# Recognition of a stress tolerance protein by a nanobody

The target is a NirD/YgiW/YdeI family stress tolerance protein from Prosthecochloris: MKKKIISSGIGIILLTWVVDVNAEYTGPVYTSSDISTVEVVKTMKDDVPVVLRGRVIGQLRDEHYLFHDSSGEIDIEIDRHVWLNVDDVDQDTFVTIYGEVEREKGSVSVEVYRIEVNASGKAGGSQ

The starting binder is a nanobody of 113 residues: DVQLQASGGGSVQAGGSLRLSCVASQNISSMLLLGWYRQVPGSQRERVALIIYGVIIYAGSVEGRFTISRDNAKNSIYLQMNNLKPEDSAVYYCRAYSSSVYWGQGTQVTVSS

Predicted complex (target, then binder):
């Protein structure tokens, strides 16, 4: 499998405690289809993990914000502690959010666990 | 139809360490979420540590003390718990998601002061 690594025999032997074969990427493999859209998220079951890319375009109420992508808008819940490790975000900042679908009495939202500002995203003031 | 077997719980004094393990019956390399939750009797189950779409996320109360990891070759997820406190006492559950949500059986962690 990994022929170039085999030529470094002693080094490979010292690493066999972790991996018994020639190393290649063995971590998780994600495709572009793993990133959802707001439209698709609205059809998902409760507690489904999701990743969305878009912008937080306004605050609806305490800890609730309106998230926007090319497919629509959805209510997202962002607790105060999630903001503590995030650079300033405003309505023009492009972000990736990680979370889970939350369904209550006919409404759908996303409980956000993490916000990441994309490399091309705009840094803004924290509110 | 994914089965998760959690182990490694036990009793330890405050400041001590434990390592939890969870073995899956199927390949975990493509799972979208892997993680650890805990529950104190009478309370709702709370998130402890997740790997979600490859990103590691901790609850604030355990960050810096707990470390989640995975070993895809062994279909296993781990939780290294250092500097344990009495408030960490709970039943710990592992969780996975692929096309459905799966839960492991709990393993008890008891931290005495």
């Amino acid at each position: 499998m990994k022929k170039k690594i085999i030529s470094s025999g002693i080094g490979i032997i010292l690493l066999t405690w972790v991996v018994d074969v020639n190393a290649e990427y063995t971590g998780p493999v994600y495709t572009s289809s793993d990133i959802s859209t707001v439209e698709v998220v609205k059809t998902m079951k409760d507690d489904v993990p999701v990743v969305l890319r878009g912008r937080v375009i306004g605050q609806l109420r305490d800890e609730h914000y309106l998230f926007h992508d090319s497919s629509g808008e959805i209510d997202i819940e962002i607790d105060r502690h999630v903001w503590l490790n995030v650079d300033d975000v405003d309505q023009d900042t492009f972000v990736t959010i990680y979370g889970e679908v939350e369904r209550e009495k006919g409404s759908v939202s996303v409980e956000v666990y993490r916000i990441e500002v994309n490399a091309s995203g705009k840094a803004g003031g924290s509110q | 139809d994914v089965q998760l077997q959690a182990s490694g719980g036990g009793s330890v004094q405050a400041g001590g360490s434990l390592r939890l393990s969870c073995v899956a019956s199927q390949n975990i390399s493509s799972m979208l979420l892997l993680g650890w939750y805990r529950q104190v009797p009478g309370s709702q189950r709370e998130r402890v540590a997740l790997i979600i779409y490859g990103v590691i996320i901790y609850a604030g109360s355990v960050e810096g003390r707990f470390t989640i990891s995975r070993d895809n070759a062994k279909n296993s997820i781990y939780l290294q718990m250092n500097n344990l406190k009495p408030e960490d006492s709970a039943v710990y559950y592992c969780r996975a998601y692929s096309s459905s949500v799966y839960w492991g059986q709990g393993t008890q962690v008891t931290v005495s002061s």

The site lies mostly on strands. The target's Val48, Pro49, Val50, Val51, Tyr98 and Tyr113 offer nonpolar surface, accompanied by charged Asp47, Glu100 and Arg114. The nanobody meets it with all three complementarity-determining regions (CDRs), chiefly CDR2.

Numbering is sequential along each chain and follows no antibody scheme. All structures and binding effects here are computed, not measured.

## 1. Positions 53 and 57

The first mutant changes tyrosine 53 to phenylalanine and isoleucine 57 to valine, both in CDR2. Tyr53 lies against the target's Tyr30, Asp34, Pro49, Val50, Val51 and Tyr98 and hydrogen-bonds to the Pro49 backbone. Ile57 rests on target Tyr113 and Arg114.

With this pair, the binder ends up with far better predicted binding, and the mutant becomes the current lead. Both new residues keep their packing partners, the hydrogen bond disappears, and binder Leu33 gains contact with target Glu100. The largely nonpolar patch may prefer a ring with no hydroxyl to desolvate, but neither mutation can be credited alone.

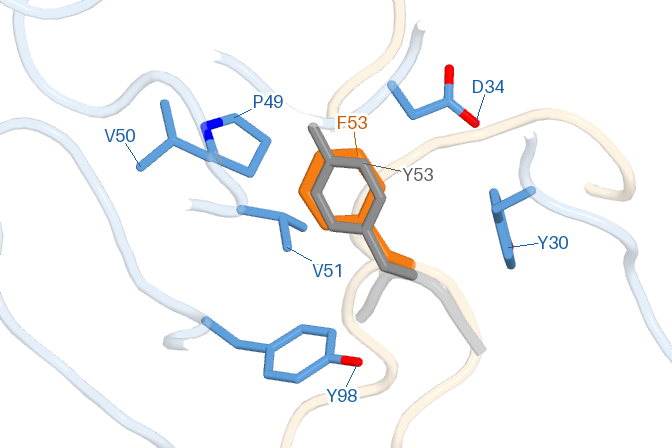
Tyrosine 53 (old side chain, gray) to phenylalanine (new, orange), with target Tyr30, Asp34, Pro49, Val50, Val51 and Tyr98 in blue. These views use one predicted model apiece and draw its polar contacts as dashes; the description keeps to bonds found in a majority of the models.

## 2. Positions 33 and 53

Leucine 33 to threonine in CDR1 accompanies phenylalanine 53 to leucine. Leu33 touches target Pro49 and Glu100, while Phe53 covers the patch around target Val51.

The binder bearing both is predicted to stick far worse than the current lead. It has no reliable bound structure, so its contacts are unknown. Both mutations remove nonpolar surface, which plausibly loosens the packing around target Pro49.

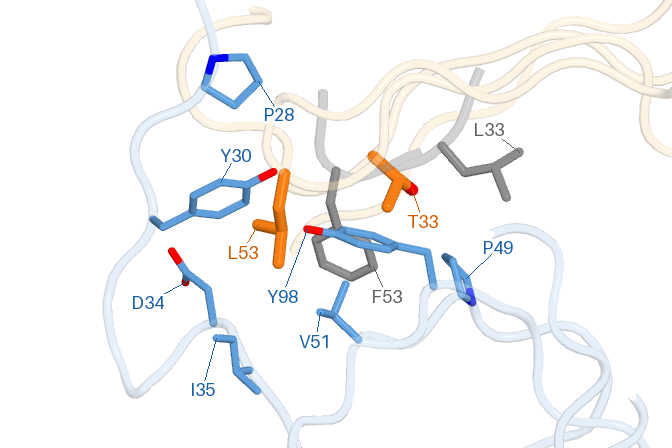
Phenylalanine 53 to leucine and leucine 33 to threonine, near target Tyr30, Pro49, Val51 and Tyr98.

## 3. Positions 50 and 58

This CDR2 mutant combines leucine 50 to proline with tyrosine 58 to aspartate. Leu50 leans on target Tyr113, and Tyr58 only grazes target His81.

The mutations leave the nanobody a far weaker binder in the prediction, with no dependable placement on the target. Proline may distort the backbone, and aspartate adds charge near an already acidic surface. Either could be responsible.

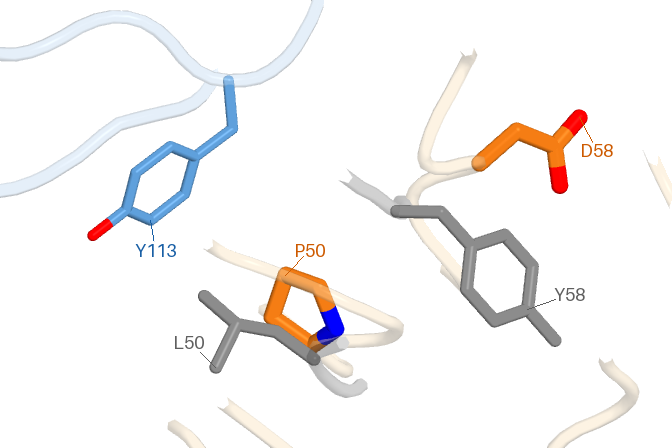
Leucine 50 to proline and tyrosine 58 to aspartate, with target Tyr113.

## 4. Positions 53 and 56

Phenylalanine 53 to leucine is now paired with isoleucine 56 to valine. The Phe53 ring touches target Tyr30, Tyr98 and the Pro49 strand, whereas Ile56 just brushes target Arg114.

In the computational screen, the pair is predicted to weaken binding greatly. No trustworthy complex emerges. Loss of the extensively packed ring seems a likelier cause than the trimming of a peripheral side chain.

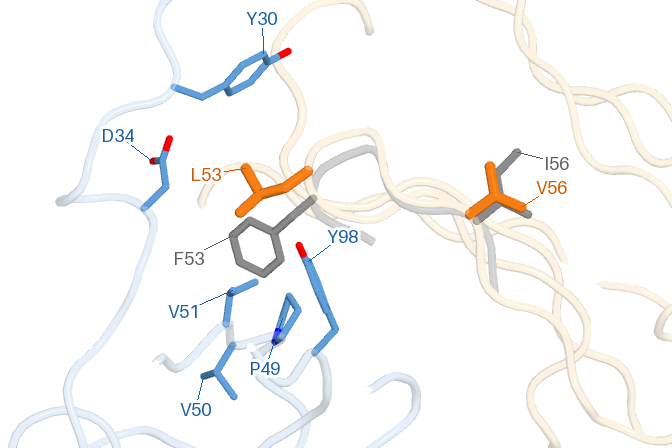
Phenylalanine 53 to leucine and isoleucine 56 to valine, near target Tyr30, Pro49 and Tyr98.

## 5. Positions 50 and 53

Here the mutations are leucine 50 to alanine and phenylalanine 53 to threonine. The old side chains cover the target's Tyr113 and its Val51 patch, respectively.

What they do to modelled binding is weaken it severely, and the binder's position becomes uncertain. Alanine is short and threonine small and polar, so both probably leave hydrophobic surface uncovered.

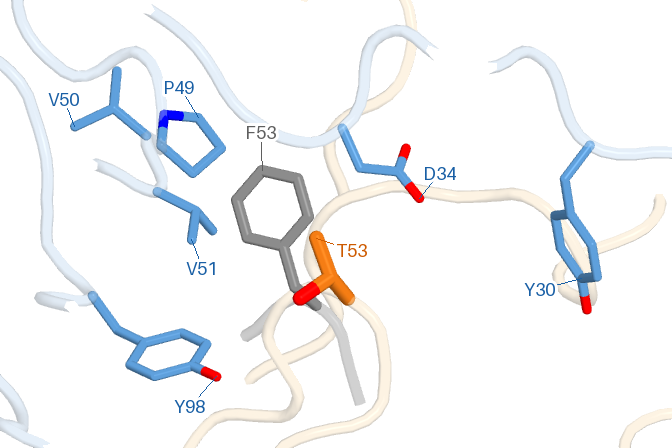
Phenylalanine 53 to threonine, facing target Tyr30, Pro49, Val51 and Tyr98.

## 6. Positions 54 and 58

Glycine 54 to tyrosine and tyrosine 58 to asparagine alter two CDR2 residues that scarcely reach target Tyr30 and His81, respectively.

Should both be adopted, the target is expected to be held about equally tightly, so the current lead stays. Tyr54 settles against target Tyr30, and Asn58 has no lasting contact. Elsewhere, packing increases and binder Arg47 gains a salt bridge to target Glu111, while binder Arg95 loses its hydrogen bond to the target's Asp47 backbone. Gains and losses may cancel.

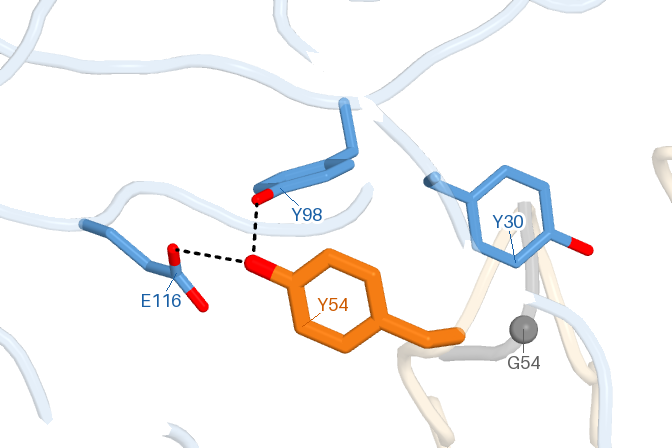
Glycine 54 to tyrosine, with target Tyr30, Tyr98 and Glu116.

## 7. Position 28

Isoleucine 28 to valine removes one carbon from a CDR1 residue that has no persistent contact with the target.

As for this mutation, the binder ends up binding better in the prediction, and the mutant becomes the current lead. Val28 has no persistent contact either, so the contacts do not explain the gain. An effect on loop shape is possible.

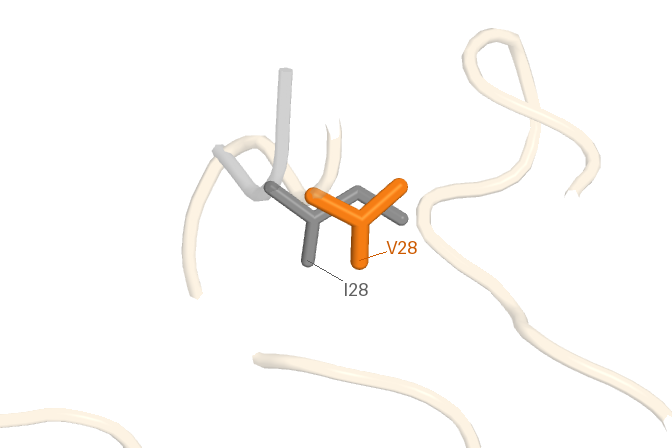
Isoleucine 28 to valine, with no target residue near enough to draw.

## 8. Positions 33 and 54

Leucine 33 to valine comes with glycine 54 to leucine. Leu33 spans target Pro49 and Glu100, and Gly54 skims target Pro28 and Tyr30.

The binder bearing them is computed to stick worse than the current lead. Val33 retains only target Pro49, and Leu54 meets target Tyr30. Binder Ile52 loses target Pro49, and binder Arg95 loses its backbone hydrogen-bond partner. Valine may be too short, or the added leucine may shift CDR2.

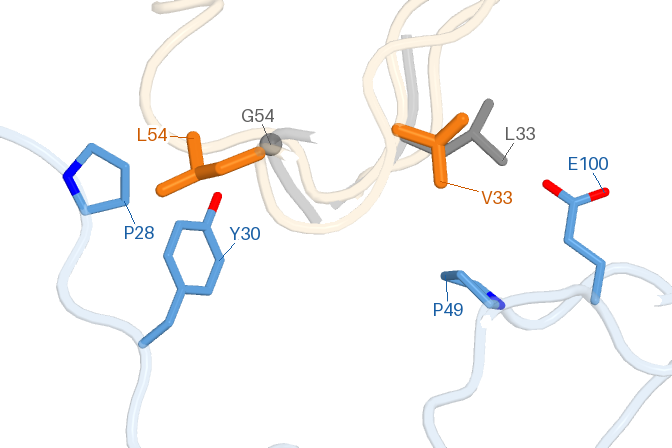
Leucine 33 to valine and glycine 54 to leucine, with target Pro28, Tyr30, Pro49 and Glu100.

## 9. Position 53

Phenylalanine 53 to leucine now appears alone. In the current lead, Phe53 contacts target Tyr30, Pro49, Val50, Val51 and Tyr98, and its backbone hydrogen-bonds to Tyr30.

The mutation leaves a far weaker predicted binder. Leu53 keeps the target's proline and valines but loses both tyrosines. Binder Arg95 loses its hydrogen bond, while binder Val101 comes against target Asp47. This mutant isolates position 53: hydrophobicity is apparently insufficient without the reach and flat face of a ring.

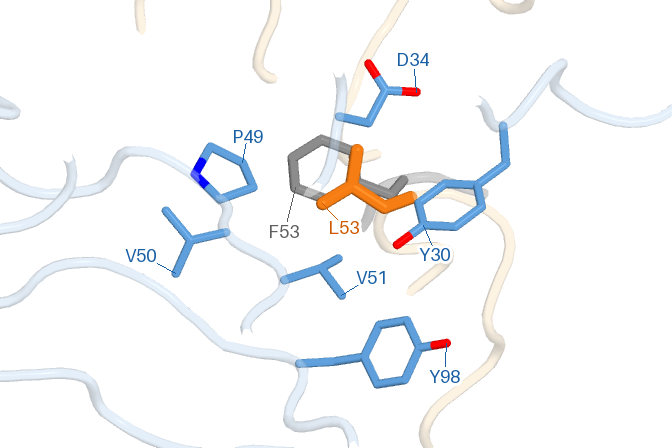
Phenylalanine 53 to leucine, among target Tyr30, Pro49, Val50, Val51 and Tyr98.

## 10. Positions 32 and 57

Leucine 32 to phenylalanine enlarges a CDR1 residue lying on target Pro49. Valine 57 to glycine removes a side chain lying on target Tyr113 and Arg114.

The screen predicts much weaker binding and gives no convincing arrangement of the complex. Glycine gives up packing and may loosen the backbone, while the new ring may crowd target Pro49. The effects cannot be separated.

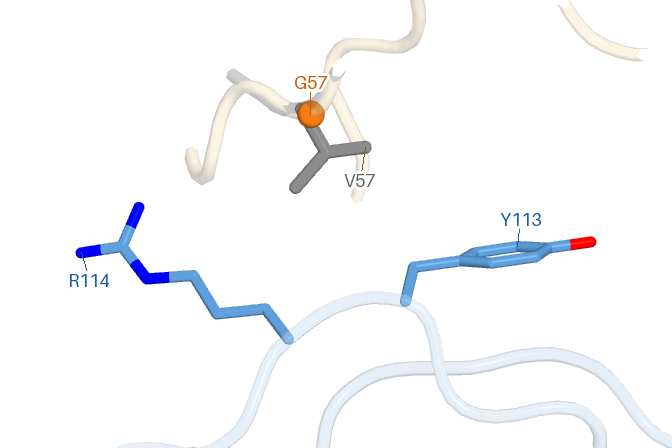
Valine 57 to glycine beside target Tyr113 and Arg114, with the mutant laid onto the earlier design's pose.

## 11. Position 97

Tyrosine 97 to glutamate replaces a CDR3 ring that sits against target Val48 and Pro49.

Its computed effect on binding is to weaken it sharply. New contacts cannot be assigned with confidence. A carboxylate is costly to strip of water, and is probably a poor partner for these nonpolar residues beside the target's acidic Asp47.

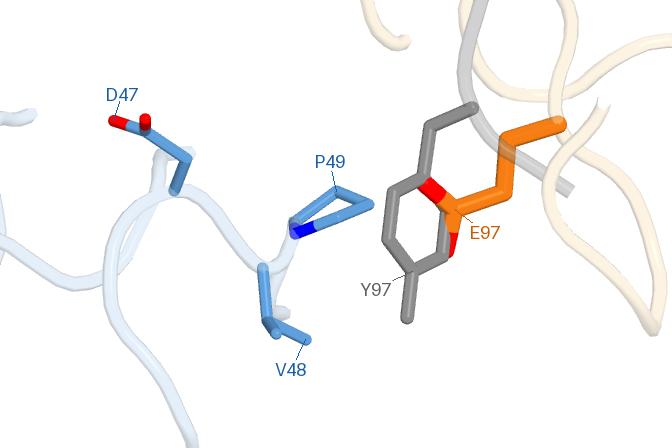
Tyrosine 97 to glutamate, with target Asp47, Val48 and Pro49.

## 12. Position 54

Glycine 54 to serine adds a small polar side chain where the binder lightly touches target Pro28 and Tyr30.

Should it be adopted, the target is predicted to be held about as tightly, and the current lead is retained. Ser54 finds no regular partner. Binder Val57 loses target Arg114, and binder Arg95 loses its hydrogen bond to the target's Asp47 backbone, suggesting that neither contact is indispensable.

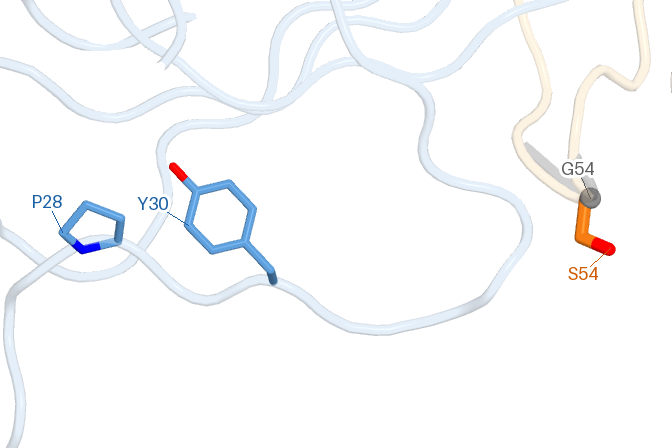
Glycine 54 to serine, near target Pro28 and Tyr30.

## 13. Positions 57 and 95

Valine 57 to asparagine is joined by arginine 95 to histidine in CDR3. Val57 contacts target Tyr113 and Arg114. Arg95 forms a salt bridge with target Glu100 and hydrogen-bonds to the Asp47 backbone.

With these mutations, the binder ends up binding far worse in the calculation and cannot be placed reliably. Histidine, shorter and mostly neutral, probably cannot maintain the salt bridge, and asparagine makes a nonpolar contact polar. Either may account for the loss.

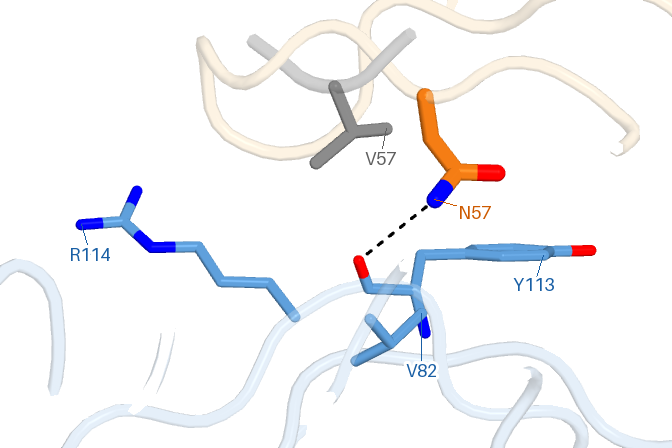
Valine 57 to asparagine, with target Val82, Tyr113 and Arg114.

## 14. Positions 52 and 54

This mutant carries isoleucine 52 to leucine and glycine 54 to proline in CDR2. Ile52 fits against target Pro49 and Gly99, while Gly54 grazes target Pro28 and Tyr30.

The binder bearing the pair is expected to stick far worse than the current lead, and its bound geometry is unresolved. Proline may forbid a turn that glycine, serine and tyrosine allow, although leucine's different branching could also spoil the fit.

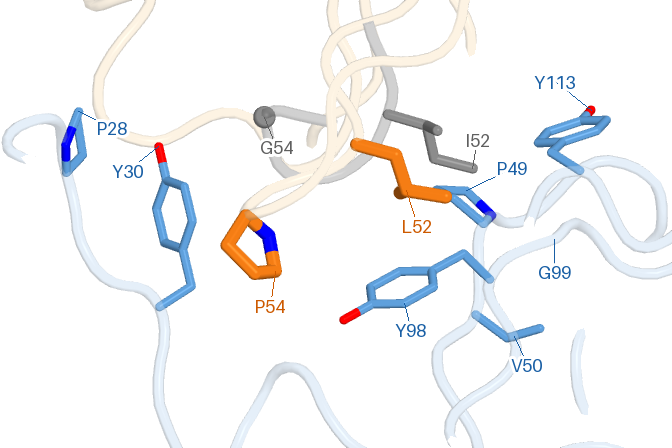
Isoleucine 52 to leucine and glycine 54 to proline, near target Pro28, Tyr30, Pro49 and Gly99.

## 15. Positions 53 and 59

Phenylalanine 53 to valine is combined with alanine 59 to leucine in CDR2. Phe53 fills the patch between target Tyr30 and Tyr98, and Ala59 hardly reaches target His81.

The mutations leave the nanobody a much weaker binder as modelled. Val53 touches only target Val51, and Leu59 has no stable partner. Binder Leu32 gains target Asp34, but binder Leu33 loses target Glu100. The missing ring is the likely cause, in keeping with mutant 9.

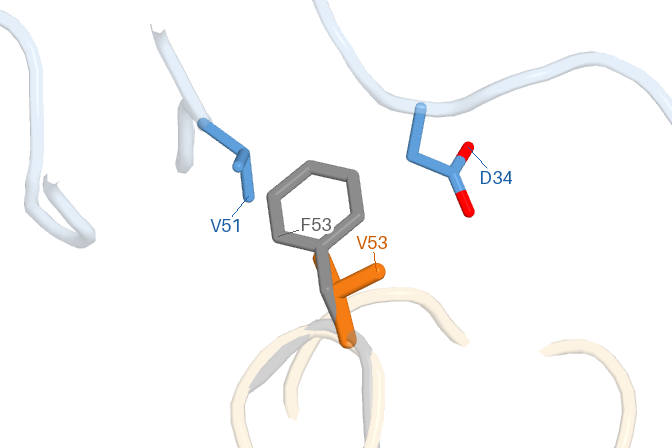
Phenylalanine 53 to valine beside target Asp34 and Val51, with the old binder laid onto the new pose.

## 16. Positions 54 and 97

Glycine 54 to arginine accompanies tyrosine 97 to proline. Gly54 lies at the edge of target Pro28 and Tyr30, while Tyr97 covers target Val48 and Pro49.

In the screen, the pair is predicted to weaken binding greatly. Arg54 merely brushes target Tyr30 and Tyr98, as Pro97 does target Pro49. Binder Arg47 gains a salt bridge to target Glu111, and binder Val57 loses target Arg114. Lost packing at position 97 would agree with mutant 11, though the new arginine may contribute.

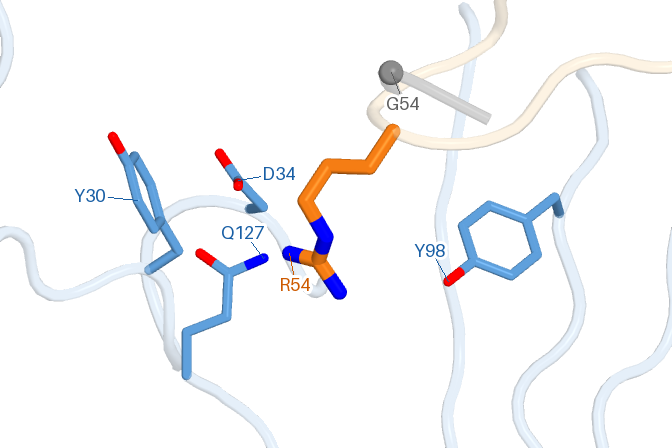
Glycine 54 to arginine near target Tyr30, Asp34 and Tyr98, with the old binder laid onto the new pose.

## 17. Positions 32 and 101

Leucine 32 to serine in CDR1 is paired with valine 101 to asparagine in CDR3. Leu32 rests on target Pro49, and Val101 makes glancing contact with target Asp47.

What the pair does to predicted binding is strengthen it, and the mutant becomes the current lead. Ser32 only skims target Pro49, while Asn101 hydrogen-bonds to the target's Asp47 backbone. The amide may suit this polar edge better than valine does, but the share of each mutation is unknown.

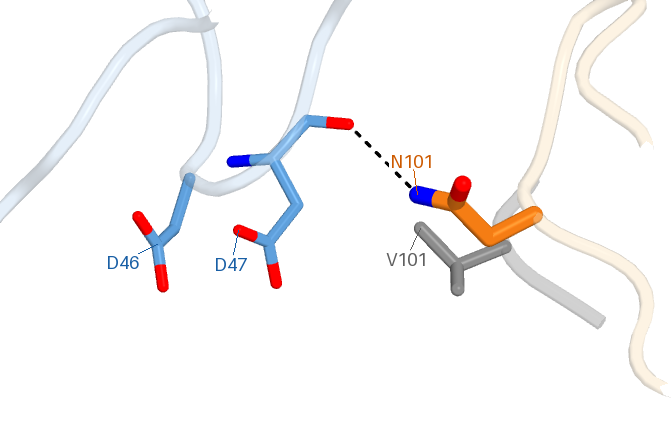
Valine 101 to asparagine, with target Asp46 and Asp47.

## What the target favors

Mutant 17 is the best design overall, with a confidently modelled interface and far better predicted binding than the starting nanobody. It carries isoleucine 28 to valine, leucine 32 to serine, tyrosine 53 to phenylalanine, isoleucine 57 to valine and valine 101 to asparagine.

Its sequence is: DVQLQASGGGSVQAGGSLRLSCVASQNVSSMSLLGWYRQVPGSQRERVALIIFGVIVYAGSVEGRFTISRDNAKNSIYLQMNNLKPEDSAVYYCRAYSSSNYWGQGTQVTVSS

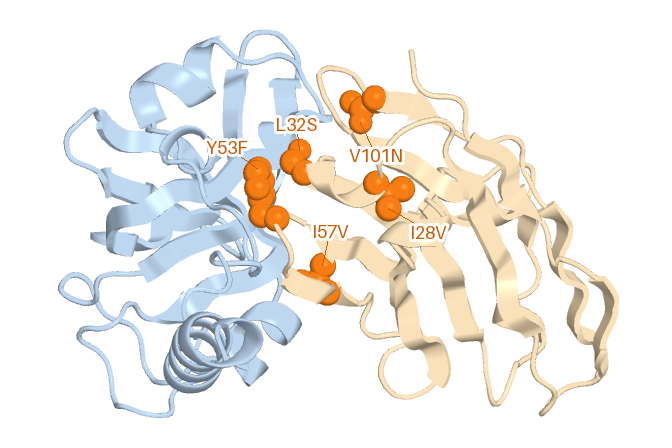
The whole final complex, with the target pale blue, the binder pale orange and side chains that differ from the start as orange spheres.

The predictions favor a nonpolar core built on two binder rings. Phe53 covers the target's Pro49, Val50, Val51 and Tyr98, and Tyr97 covers its Val48 and Pro49. Single mutations support both. Around them, binder Leu33 and Ile52 close on target Pro49, while binder Leu50, Val55 and Val57 line the surface formed by target Tyr98, Tyr113 and Arg114. Aliphatic side chains appear to suit these positions, although that inference rests on contacts and paired mutations.

At the polar edge, the favored design pairs binder Arg95 with target Glu100 and offers the target's Asp47 backbone hydrogen bonds from both Arg95 and Asn101. In the binder, valine is preferred to isoleucine at position 28, position 32 can be small, and position 54 tolerates serine.

The predictions argue most clearly against a smaller, nonaromatic residue at binder position 53 and a carboxylate at 97. With less certainty, they also disfavor prolines in the contacting segments, smaller residues at 33 and 50, glycine or asparagine at 57, and loss of the positive charge at 95.